Q: What is the starting design, and how does it sit on its target?

The target is a DUF4387 domain-containing protein from Jannaschia, possibly a single domain of it: MSELGQIVERIRSKNAGPFWITIDIFCNADGYERVVVIPTEVFAERLRASGLKRFDLPELNVVKISLPRPQIQGSARDRDMHGAALANVLTGMPVL

The binder is an antibody Fv, numbered sequentially along each chain: VH: QVQLVQSGGGVVQPGRSLKLSCLASGYILKYDQFNWVKQRPGRGLEWIGRIRPRNDETHYNQDFKDRFTISRDKSKNTLYLQMNSLRPEDTAVYYCARNDRGYLADWGQGTLVTVSS VL: DIQMTQSPSTLSASVGDRVTITCKASENVGYYFSWYQQKPGKAPKLLIYGIKFLHTGVPSRFSGSGSGTDFTLTISSLQPDDFATYYCGQHDLYSTTFGQGTKVEVK

In silico complex, binder last:
């Protein structure tokens, strides 16, 4: 069993406007085929999130996950750091 | 929705060859994979192999690799199973099936092949 | 080679029964695991994908569970439409392997 970060080229998260965070999973061709079979619900469970939108971009070998920003007391910097932590949560996700 | 329509079956003598067809219609994604599956009468499902339309890469069950070849005609959206040196134990229904995110969500109706004298 | 072993091979049941079918993989197949239903003269159809997620249109009386190498299909209250043969399957990048099937028949 591998971790997601070991089979993909990189995982990037960023703010997508004021209400959404987008996580991009950049793959090579073989990595994409291993990632695209993962059900959306598995990503939602790993991220402890609801309302996920998923976009499979096969021409780019990308799986994109968009989720509502967590409602967190604190500065905008704290929210940005929590977004980066979500990419790290996916990086450690077990995958075959 | 993808529909898979099969053709090309029939009765053939042992030692002969037969080519099965599977017409794929609807929206086909770059990373879709198409499989051939054998089912002998009263028996379970046996995977033969698959093809990736993006680059025609194939993978085979070793039990079939020496006699069966999977190919496609890109211009017709048609997948083929070439079966050579047919034996009576090749008598079966043959299905084509499409992987949807790794799962065989779409199946053809099946094609009966009978190998007998 | 990944081997998939189903149990039982045949199961007699009545309408209303809780039915449980198991499948054991020879190695960890994770979320590449699925269940299929087949009726005589018909193509198989996908029932459950990713161990536990119902395919579109599948009644909620069907459920899947398990992890790693050990998987279970459950029918909470068997209906007449559920008498069929059930197959587990694994679908990794390079191969597909099916279990030998479990026939659920009228008691």
């Amino acid at each position: 069993m591998s971790e997601l970060g070991q089979i993909v080229e990189r995982i990037r998260s960023k703010n997508a406007g004021p209400f959404w965070i987008t996580i991009d999973i950049f793959c090579n061709a073989d990595g994409y085929e291993r990632v695209v079979v993962i059900p959306t619900e598995v990503f939602a469970e790993r991220l402890r999130a609801s309302g996920l939108k998923r976009f499979d971009l096969p021409e780019l070998n990308v799986v994109k996950i968009s989720l509502p920003r967590p409602q967190i007391q604190g500065s905008a910097r704290d929210r940005d750091m929590h977004g980066a932590a979500l990419a790290n949560v996916l990086t450690g996700m077990p995958v075959l | 929705q993808v529909q898979l329509v099969q053709s090309g079956g029939g009765v053939v003598q042992p030692g002969r060859s037969l080519k099965l067809s599977c017409l794929a219609s609807g929206y086909i994604l770059k990373y879709d994979q198409f499989n051939w599956v054998k089912q002998r009468p009263g028996r379970g499902l046996e995977w033969i192999g698959r093809i990736r339309p993006r680059n025609d890469e194939t993978h085979y069950n070793q039990d079939f690799k020496d006699r069966f070849t999977i190919s496609r005609d890109k211009s017709k959206n048609t997948l083929y199973l070439q079966m050579n040196s047919l034996r009576p134990e090749d008598t079966a229904v043959y299905y084509c099936a499409r992987n949807d995110r790794g799962y065989l969500a779409d199946w053809g109706q099946g094609t009966l092949v009978t190998v007998s004298s | 080679d990944i081997q998939m072993t189903q149990s039982p091979s045949t199961l007699s049941a009545s309408v209303g029964d809780r039915v449980t079918i198991t499948c054991k993989a020879s190695e960890n197949v994770g979320y590449y695991f699925s269940w299929y239903q087949q009726k005589p003269g018909k193509a198989p159809k996908l029932l459950i994908y990713g161990i536990k997620f119902l395919h579109t249109g599948v009644p909620s009386r069907f459920s899947g569970s398990g992890s790693g190498t050990d998987f279970t299909l459950t029918i909470s209250s068997l209906q007449p439409d559920d008498f069929a043969t059930y197959y587990c399957g694994q679908h990794d990048l390079y191969s597909t392997t099916f279990g030998q099937g479990t026939k659920v028949e009228v008691k």

A: The structures are computed, and every change in binding reflects how a structure prediction model rates that variant's interface, with nothing measured.

The heavy chain meets an acidic surface, forming salt bridges from Lys30 to target Glu59, from Arg52 and Arg54 to target Glu33, and from Arg101 to target Asp56. The light chain covers a more hydrophobic stretch, including target Val37, Pro39, Val42 and Leu96, while its Lys52 pairs with target Glu45.

Q: The first trial combines heavy-chain Tyr31Phe, in CDR-H1, with light-chain Gly50Leu, in CDR-L2. Tyr31 rests against target Tyr32, Glu33 and Pro58 and hydrogen-bonds to Asn61; Gly50 grazes target Pro39. What happens?

A: Computed binding goes down sharply, and no reliable pose emerges. Phenylalanine lacks the hydrogen-bonding hydroxyl, and leucine may crowd a spot that glycine fits. Either could be responsible.

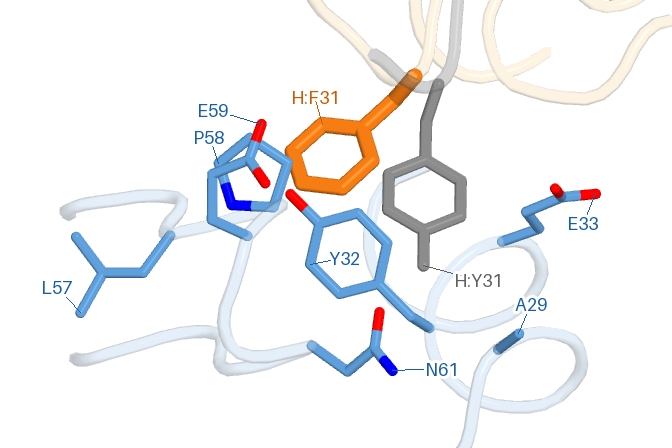
Heavy-chain Tyr31Phe overlaid on the starting pose near target Tyr32, Glu33, Pro58 and Asn61, with the old side chain gray, the new one orange and target residues blue. Dashes in these pictures mark polar contacts in a single prediction; the text follows the consensus of the predictions, so the two can differ.

Q: What about heavy-chain Tyr31Lys and Arg54Lys? Tyr31 has those same contacts, and Arg54, in CDR-H2, pairs with target Glu33.

A: Predicted binding is weaker, and the placement is uncertain. Positive charge alone seems insufficient here: lysine offers neither tyrosine's ring nor arginine's broad hydrogen-bonding tip.

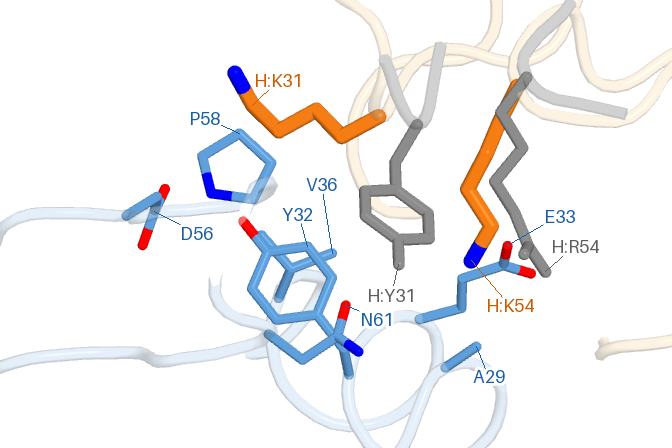
Heavy-chain Tyr31Lys and Arg54Lys overlaid on the starting pose near target Tyr32, Glu33 and Pro58.

Q: Suppose heavy-chain Tyr31Phe, at the ring beside target Pro58 and Asn61, comes with light-chain Asn28His. Asn28, in CDR-L1, touches target Leu96.

A: The pair is predicted to be harmless, with no gain, so the starting design remains the current lead. Phe31 keeps only Pro58, His28 finds no lasting partner, and heavy-chain Lys30 loses touch with Pro58. The hydroxyl appears dispensable, which casts suspicion on Gly50Leu in the first trial.

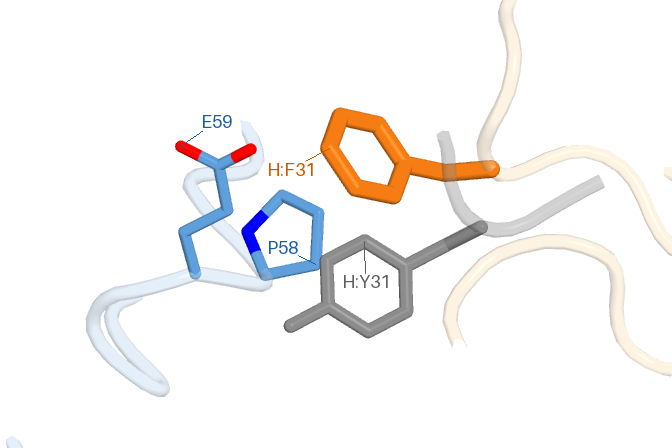
Heavy-chain Tyr31Phe near target Pro58 and Glu59, with the old binder overlaid on the new pose.

Q: Next come heavy-chain Tyr31Glu and Arg101Glu. Tyr31 lies against target Glu33 and Pro58. Arg101, in CDR-H3, bridges to target Asp56 while touching the like-charged target Arg54.

A: Computed binding falls steeply, leaving no dependable pose. Both substitutions put negative charge beside target acids, so repulsion probably outweighs any attraction to target Arg54.

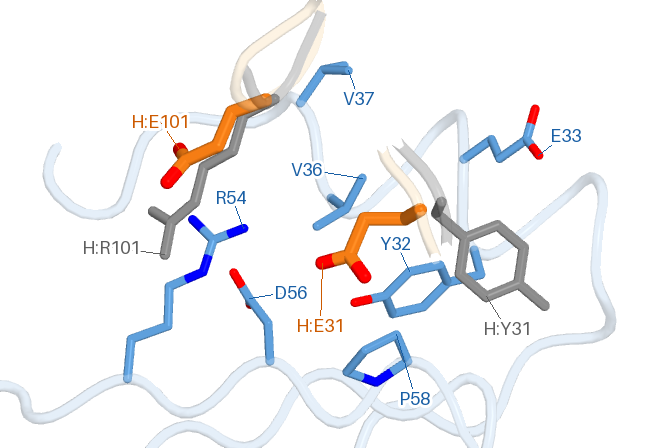
Heavy-chain Tyr31Glu and Arg101Glu overlaid on the starting pose near target Glu33, Arg54 and Asp56.

Q: How does heavy-chain Arg101Asp fare with light-chain Leu93His? Arg101 pairs with target Asp56, and Leu93, in CDR-L3, leans on target Glu33.

A: They are predicted to be very harmful, and the antibody has no clear placement. An acid again replaces Asp56's partner, a plausible cause, though the histidine may contribute.

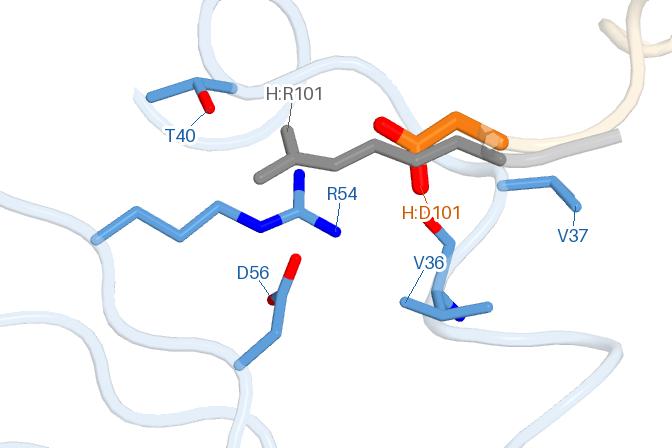
Heavy-chain Arg101Asp overlaid on the starting pose near target Arg54 and Asp56.

Q: And heavy-chain Tyr31Trp with Arg54Gln, at the ring touching target Tyr32, Glu33 and Pro58 and an arginine bridging to Glu33?

A: Predicted binding is much weaker, without a trustworthy pose. Glutamine cannot form the salt bridge, and tryptophan may be too bulky; their effects cannot be separated.

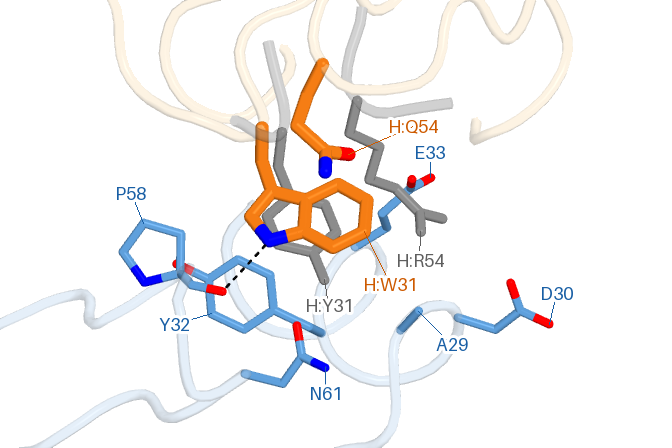
Heavy-chain Tyr31Trp and Arg54Gln near target Tyr32, Glu33, Pro58 and Asn61.

Q: Heavy-chain Arg101Tyr and light-chain Lys52Ser replace the partners of target Asp56 and Glu45, respectively. What follows?

A: Computed binding goes far down, and the arrangement is unresolved. Each chain gives up a positive charge facing an acid, which probably removes two anchors at once.

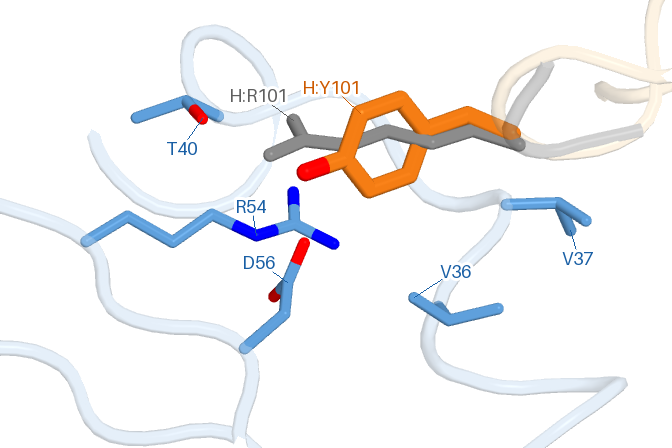
Heavy-chain Arg101Tyr overlaid on the starting pose near target Val37, Arg54 and Asp56.

Q: Consider heavy-chain Arg101Gln and Tyr103Ile, both in CDR-H3. Arg101 reaches target Asp56, while Tyr103 only brushes target Val37 and Pro39.

A: Predicted binding is far weaker, with no credible pose. Glutamine's polarity may be a poor substitute for charge, and branched isoleucine could disturb the loop.

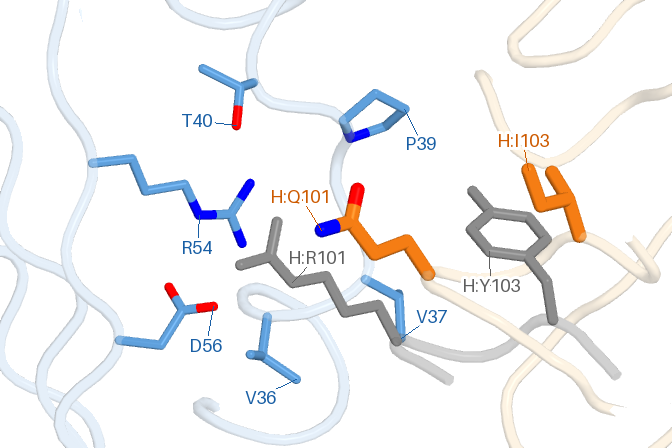
Heavy-chain Arg101Gln and Tyr103Ile near target Val37, Pro39, Arg54 and Asp56.

Q: What of heavy-chain Arg52Tyr and Arg101Leu? Arg52, in CDR-H2, lies against target Glu33 and pairs with it, as Arg101 pairs with Asp56.

A: This is predicted to be strongly harmful, and no convincing complex forms. Acidic, polar, aromatic and aliphatic replacements for Arg101 have all accompanied large losses. That suggests its charge and reach matter, although it never changes alone.

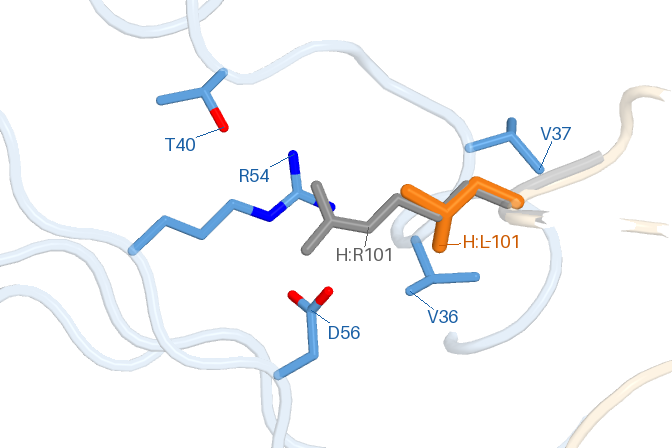
Heavy-chain Arg101Leu overlaid on the starting pose near target Val37, Arg54 and Asp56.

Q: On the light chain, Tyr31 in CDR-L1 touches target Val42, and framework Tyr49 touches target Pro39. What do Tyr31Lys and Tyr49Arg do?

A: Computed binding drops heavily, and the pose is unreliable. Flexible charged side chains probably cover this nonpolar patch less well than rings. The starting design is still the current lead.

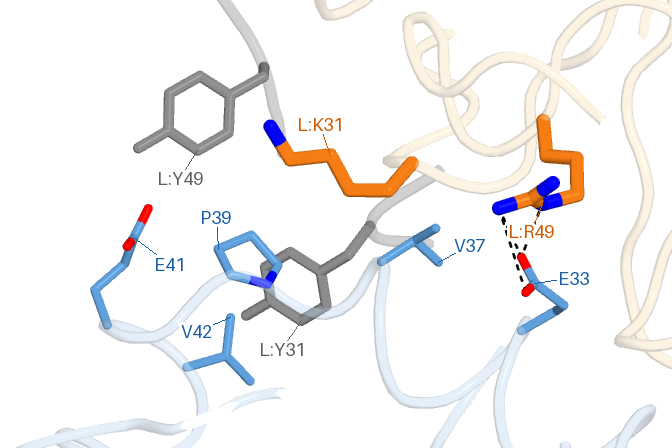
Light-chain Tyr31Lys and Tyr49Arg near target Pro39, Glu41 and Val42.

Q: Another trial joins heavy-chain Arg52Asn with light-chain Asp92Tyr. Arg52 bridges to target Glu33; Asp92, in CDR-L3, has no consistent contact.

A: Predicted binding is stronger, and this becomes the current lead. Asn52 just grazes Glu33, while Tyr92 settles against target Leu96. Heavy-chain Arg54 gains hydrogen bonds to target Asn61 and the Pro58 backbone, and heavy-chain Tyr31 trades target Tyr32 for Glu59. Heavy-chain Lys30 loses Pro58, and light-chain Leu93 loses Glu33.

The smaller residue may let Arg54 seat better, or the new ring may help; this trial cannot tell which.

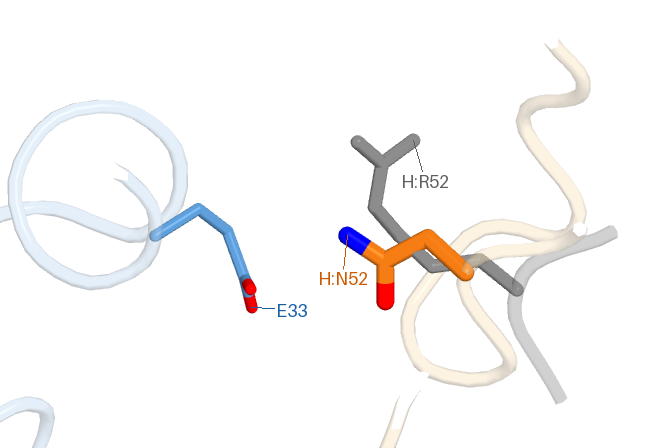
Heavy-chain Arg52Asn beside target Glu33.

Q: What about light-chain Gly30Leu and Tyr31Phe, in CDR-L1? Gly30 skims target Leu96, and Tyr31 now rests on target Pro39 and Val42.

A: Computed binding goes up greatly, and both are carried into the current lead. Leu30 nestles against target Val95 and Leu96, and Phe31 adds target Ile38. Heavy-chain Lys30 forms its bridge to target Glu59, heavy-chain Arg101 reaches target Val37, and light-chain Tyr32 hydrogen-bonds to the target Val95 backbone. Light-chain Asn28 and Tyr32 lose their packing with Leu96, and light-chain Phe53 leaves Pro39.

Fuller burial of hydrophobic surface is the likely reason, with the credit belonging to the pair.

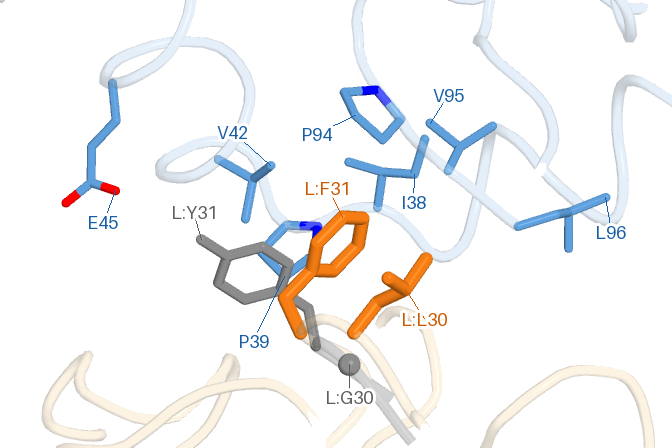
Light-chain Gly30Leu and Tyr31Phe near target Ile38, Pro39, Val42, Val95 and Leu96.

Q: Now take heavy-chain Glu57Arg with light-chain Phe53Tyr. Glu57, in CDR-H2, has no regular partner; Phe53, in CDR-L2, lies along target Glu41 and Glu45.

A: Predicted binding is about the same, so neither is kept. Arg57 bridges to target Asp30, and Tyr53 keeps Glu41 while hydrogen-bonding to Glu45. Light-chain Tyr32 shifts from target Val95 to Leu96. Exposed polar contacts compete with water, but the contacts alone do not explain the unchanged result.

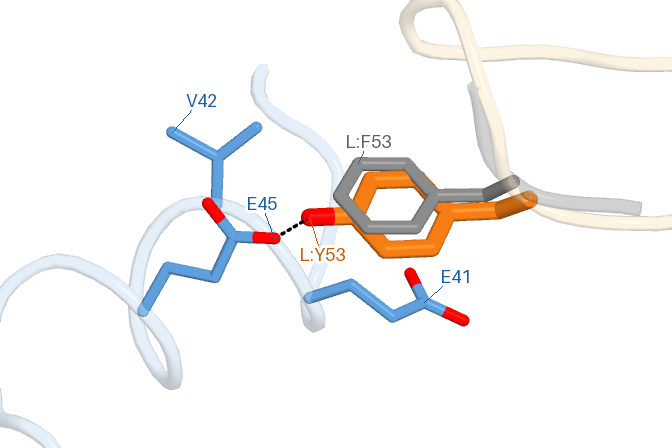
Light-chain Phe53Tyr near target Glu41, Val42 and Glu45.

Q: How about light-chain Phe53Tyr, beside target Glu41 and Glu45, with heavy-chain Arg54Leu? Arg54 now touches target Tyr32 and Pro58, bridges to Glu33, and hydrogen-bonds to Asn61 and the Pro58 backbone.

A: The combination is predicted to be very harmful, yielding no secure pose. Since Tyr53 was tolerated in the previous pairing, the likelier cause is leucine, which can make none of arginine's polar bonds.

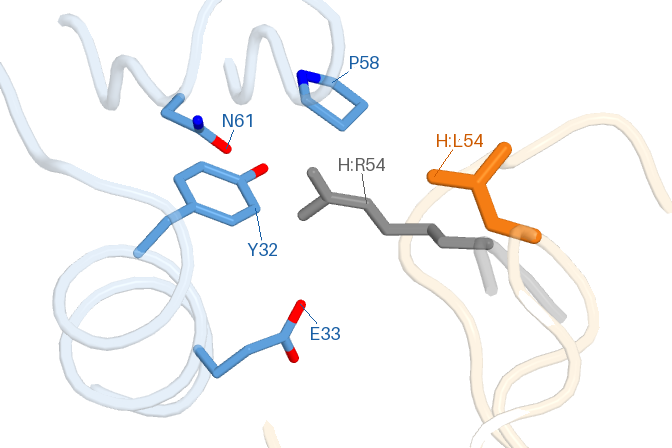
Heavy-chain Arg54Leu overlaid on the current lead's pose near target Tyr32, Glu33, Pro58 and Asn61.

Q: What if heavy-chain Glu57Arg, at the unpartnered glutamate, accompanies light-chain Tyr92Asp, which reverts the ring lying against target Leu96?

A: Computed binding goes up, giving a new current lead. Arg57 again pairs with target Asp30, and Asp92 only brushes Leu96. Light-chain Leu30 adds target Pro94, and light-chain Tyr32 moves its backbone hydrogen bond from target Val95 to Leu96, which it also lies against. Heavy-chain Gln33 and Arg54 lose hydrogen bonds to target Glu33 and the Pro58 backbone, respectively.

The same salt bridge came without a gain earlier, so it cannot take sole credit. Tyr92 may be unnecessary once Leu30 covers Leu96.

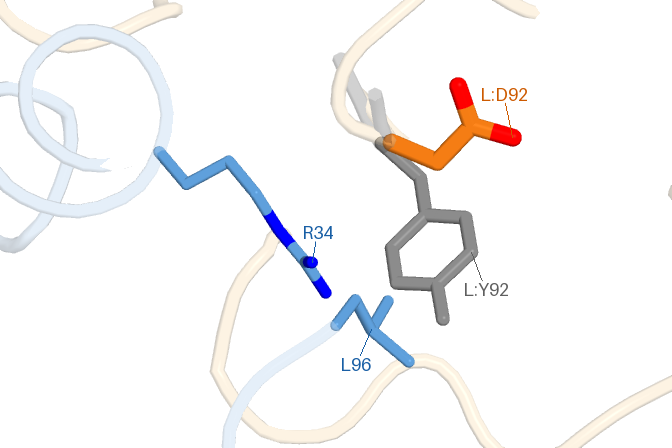
Light-chain Tyr92Asp near target Arg34 and Leu96.

Q: And heavy-chain Tyr31Lys with light-chain Phe53Met? Tyr31 now touches target Pro58 and Glu59, hydrogen-bonding to the latter, while Phe53 spans target Glu41 and Glu45.

A: Predicted binding is much weaker, and the current lead stands. Lys31 holds no stable contact despite the nearby acid, and Met53 keeps only Glu41, although heavy-chain Arg54 regains its bond to the target Pro58 backbone. Both positions probably benefit from a flat ring.

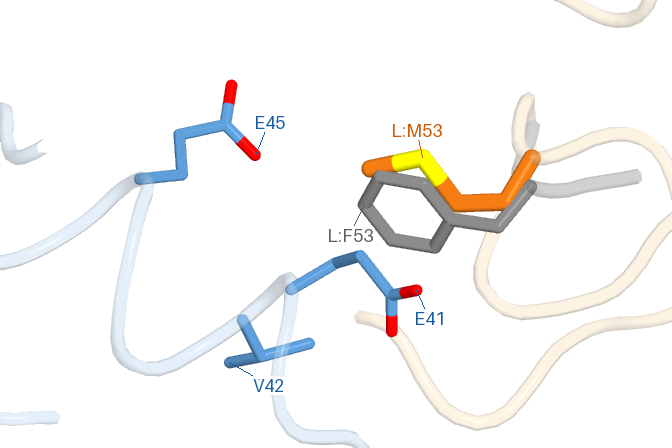
Light-chain Phe53Met near target Glu41, Val42 and Glu45.

Q: Which design is best overall?

A: The one carrying heavy-chain Arg52Asn and Glu57Arg and light-chain Gly30Leu and Tyr31Phe, with light-chain Asp92 restored. Its predicted binding is far stronger than the start's, and its interface is modelled with confidence.

Its sequence is: VH: QVQLVQSGGGVVQPGRSLKLSCLASGYILKYDQFNWVKQRPGRGLEWIGRINPRNDRTHYNQDFKDRFTISRDKSKNTLYLQMNSLRPEDTAVYYCARNDRGYLADWGQGTLVTVSS VL: DIQMTQSPSTLSASVGDRVTITCKASENVLFYFSWYQQKPGKAPKLLIYGIKFLHTGVPSRFSGSGSGTDFTLTISSLQPDDFATYYCGQHDLYSTTFGQGTKVEVK

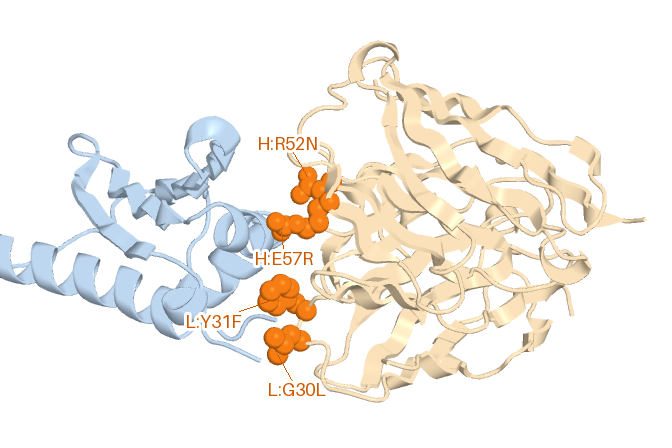
The whole final complex, with the target pale blue, the binder pale orange and side chains that differ from the start as orange spheres.

Q: What does this target want from a binder?

A: The predictions favor positive charges facing its acids, chiefly heavy-chain Arg54 at target Glu33 and heavy-chain Arg101 at target Asp56. Heavy-chain Lys30 and Arg57 and light-chain Lys52 add bridges to target Glu59, Asp30 and Glu45. At heavy-chain 52, an asparagine hydrogen-bonding to target Glu33 suffices.

They also favor hydrophobic cover from the light chain: Leu30 against target Pro94, Val95 and Leu96, and Phe31 against target Ile38, Pro39 and Val42. Rings suit heavy-chain 31, beside target Pro58, and light-chain 49 and 53, beside target Glu41.

They argue against replacing heavy-chain Arg54 or Arg101, swapping contacting rings for charged side chains, and probably adding bulk at light-chain 50. Because every trial changes two residues, these preferences for single positions remain inferences.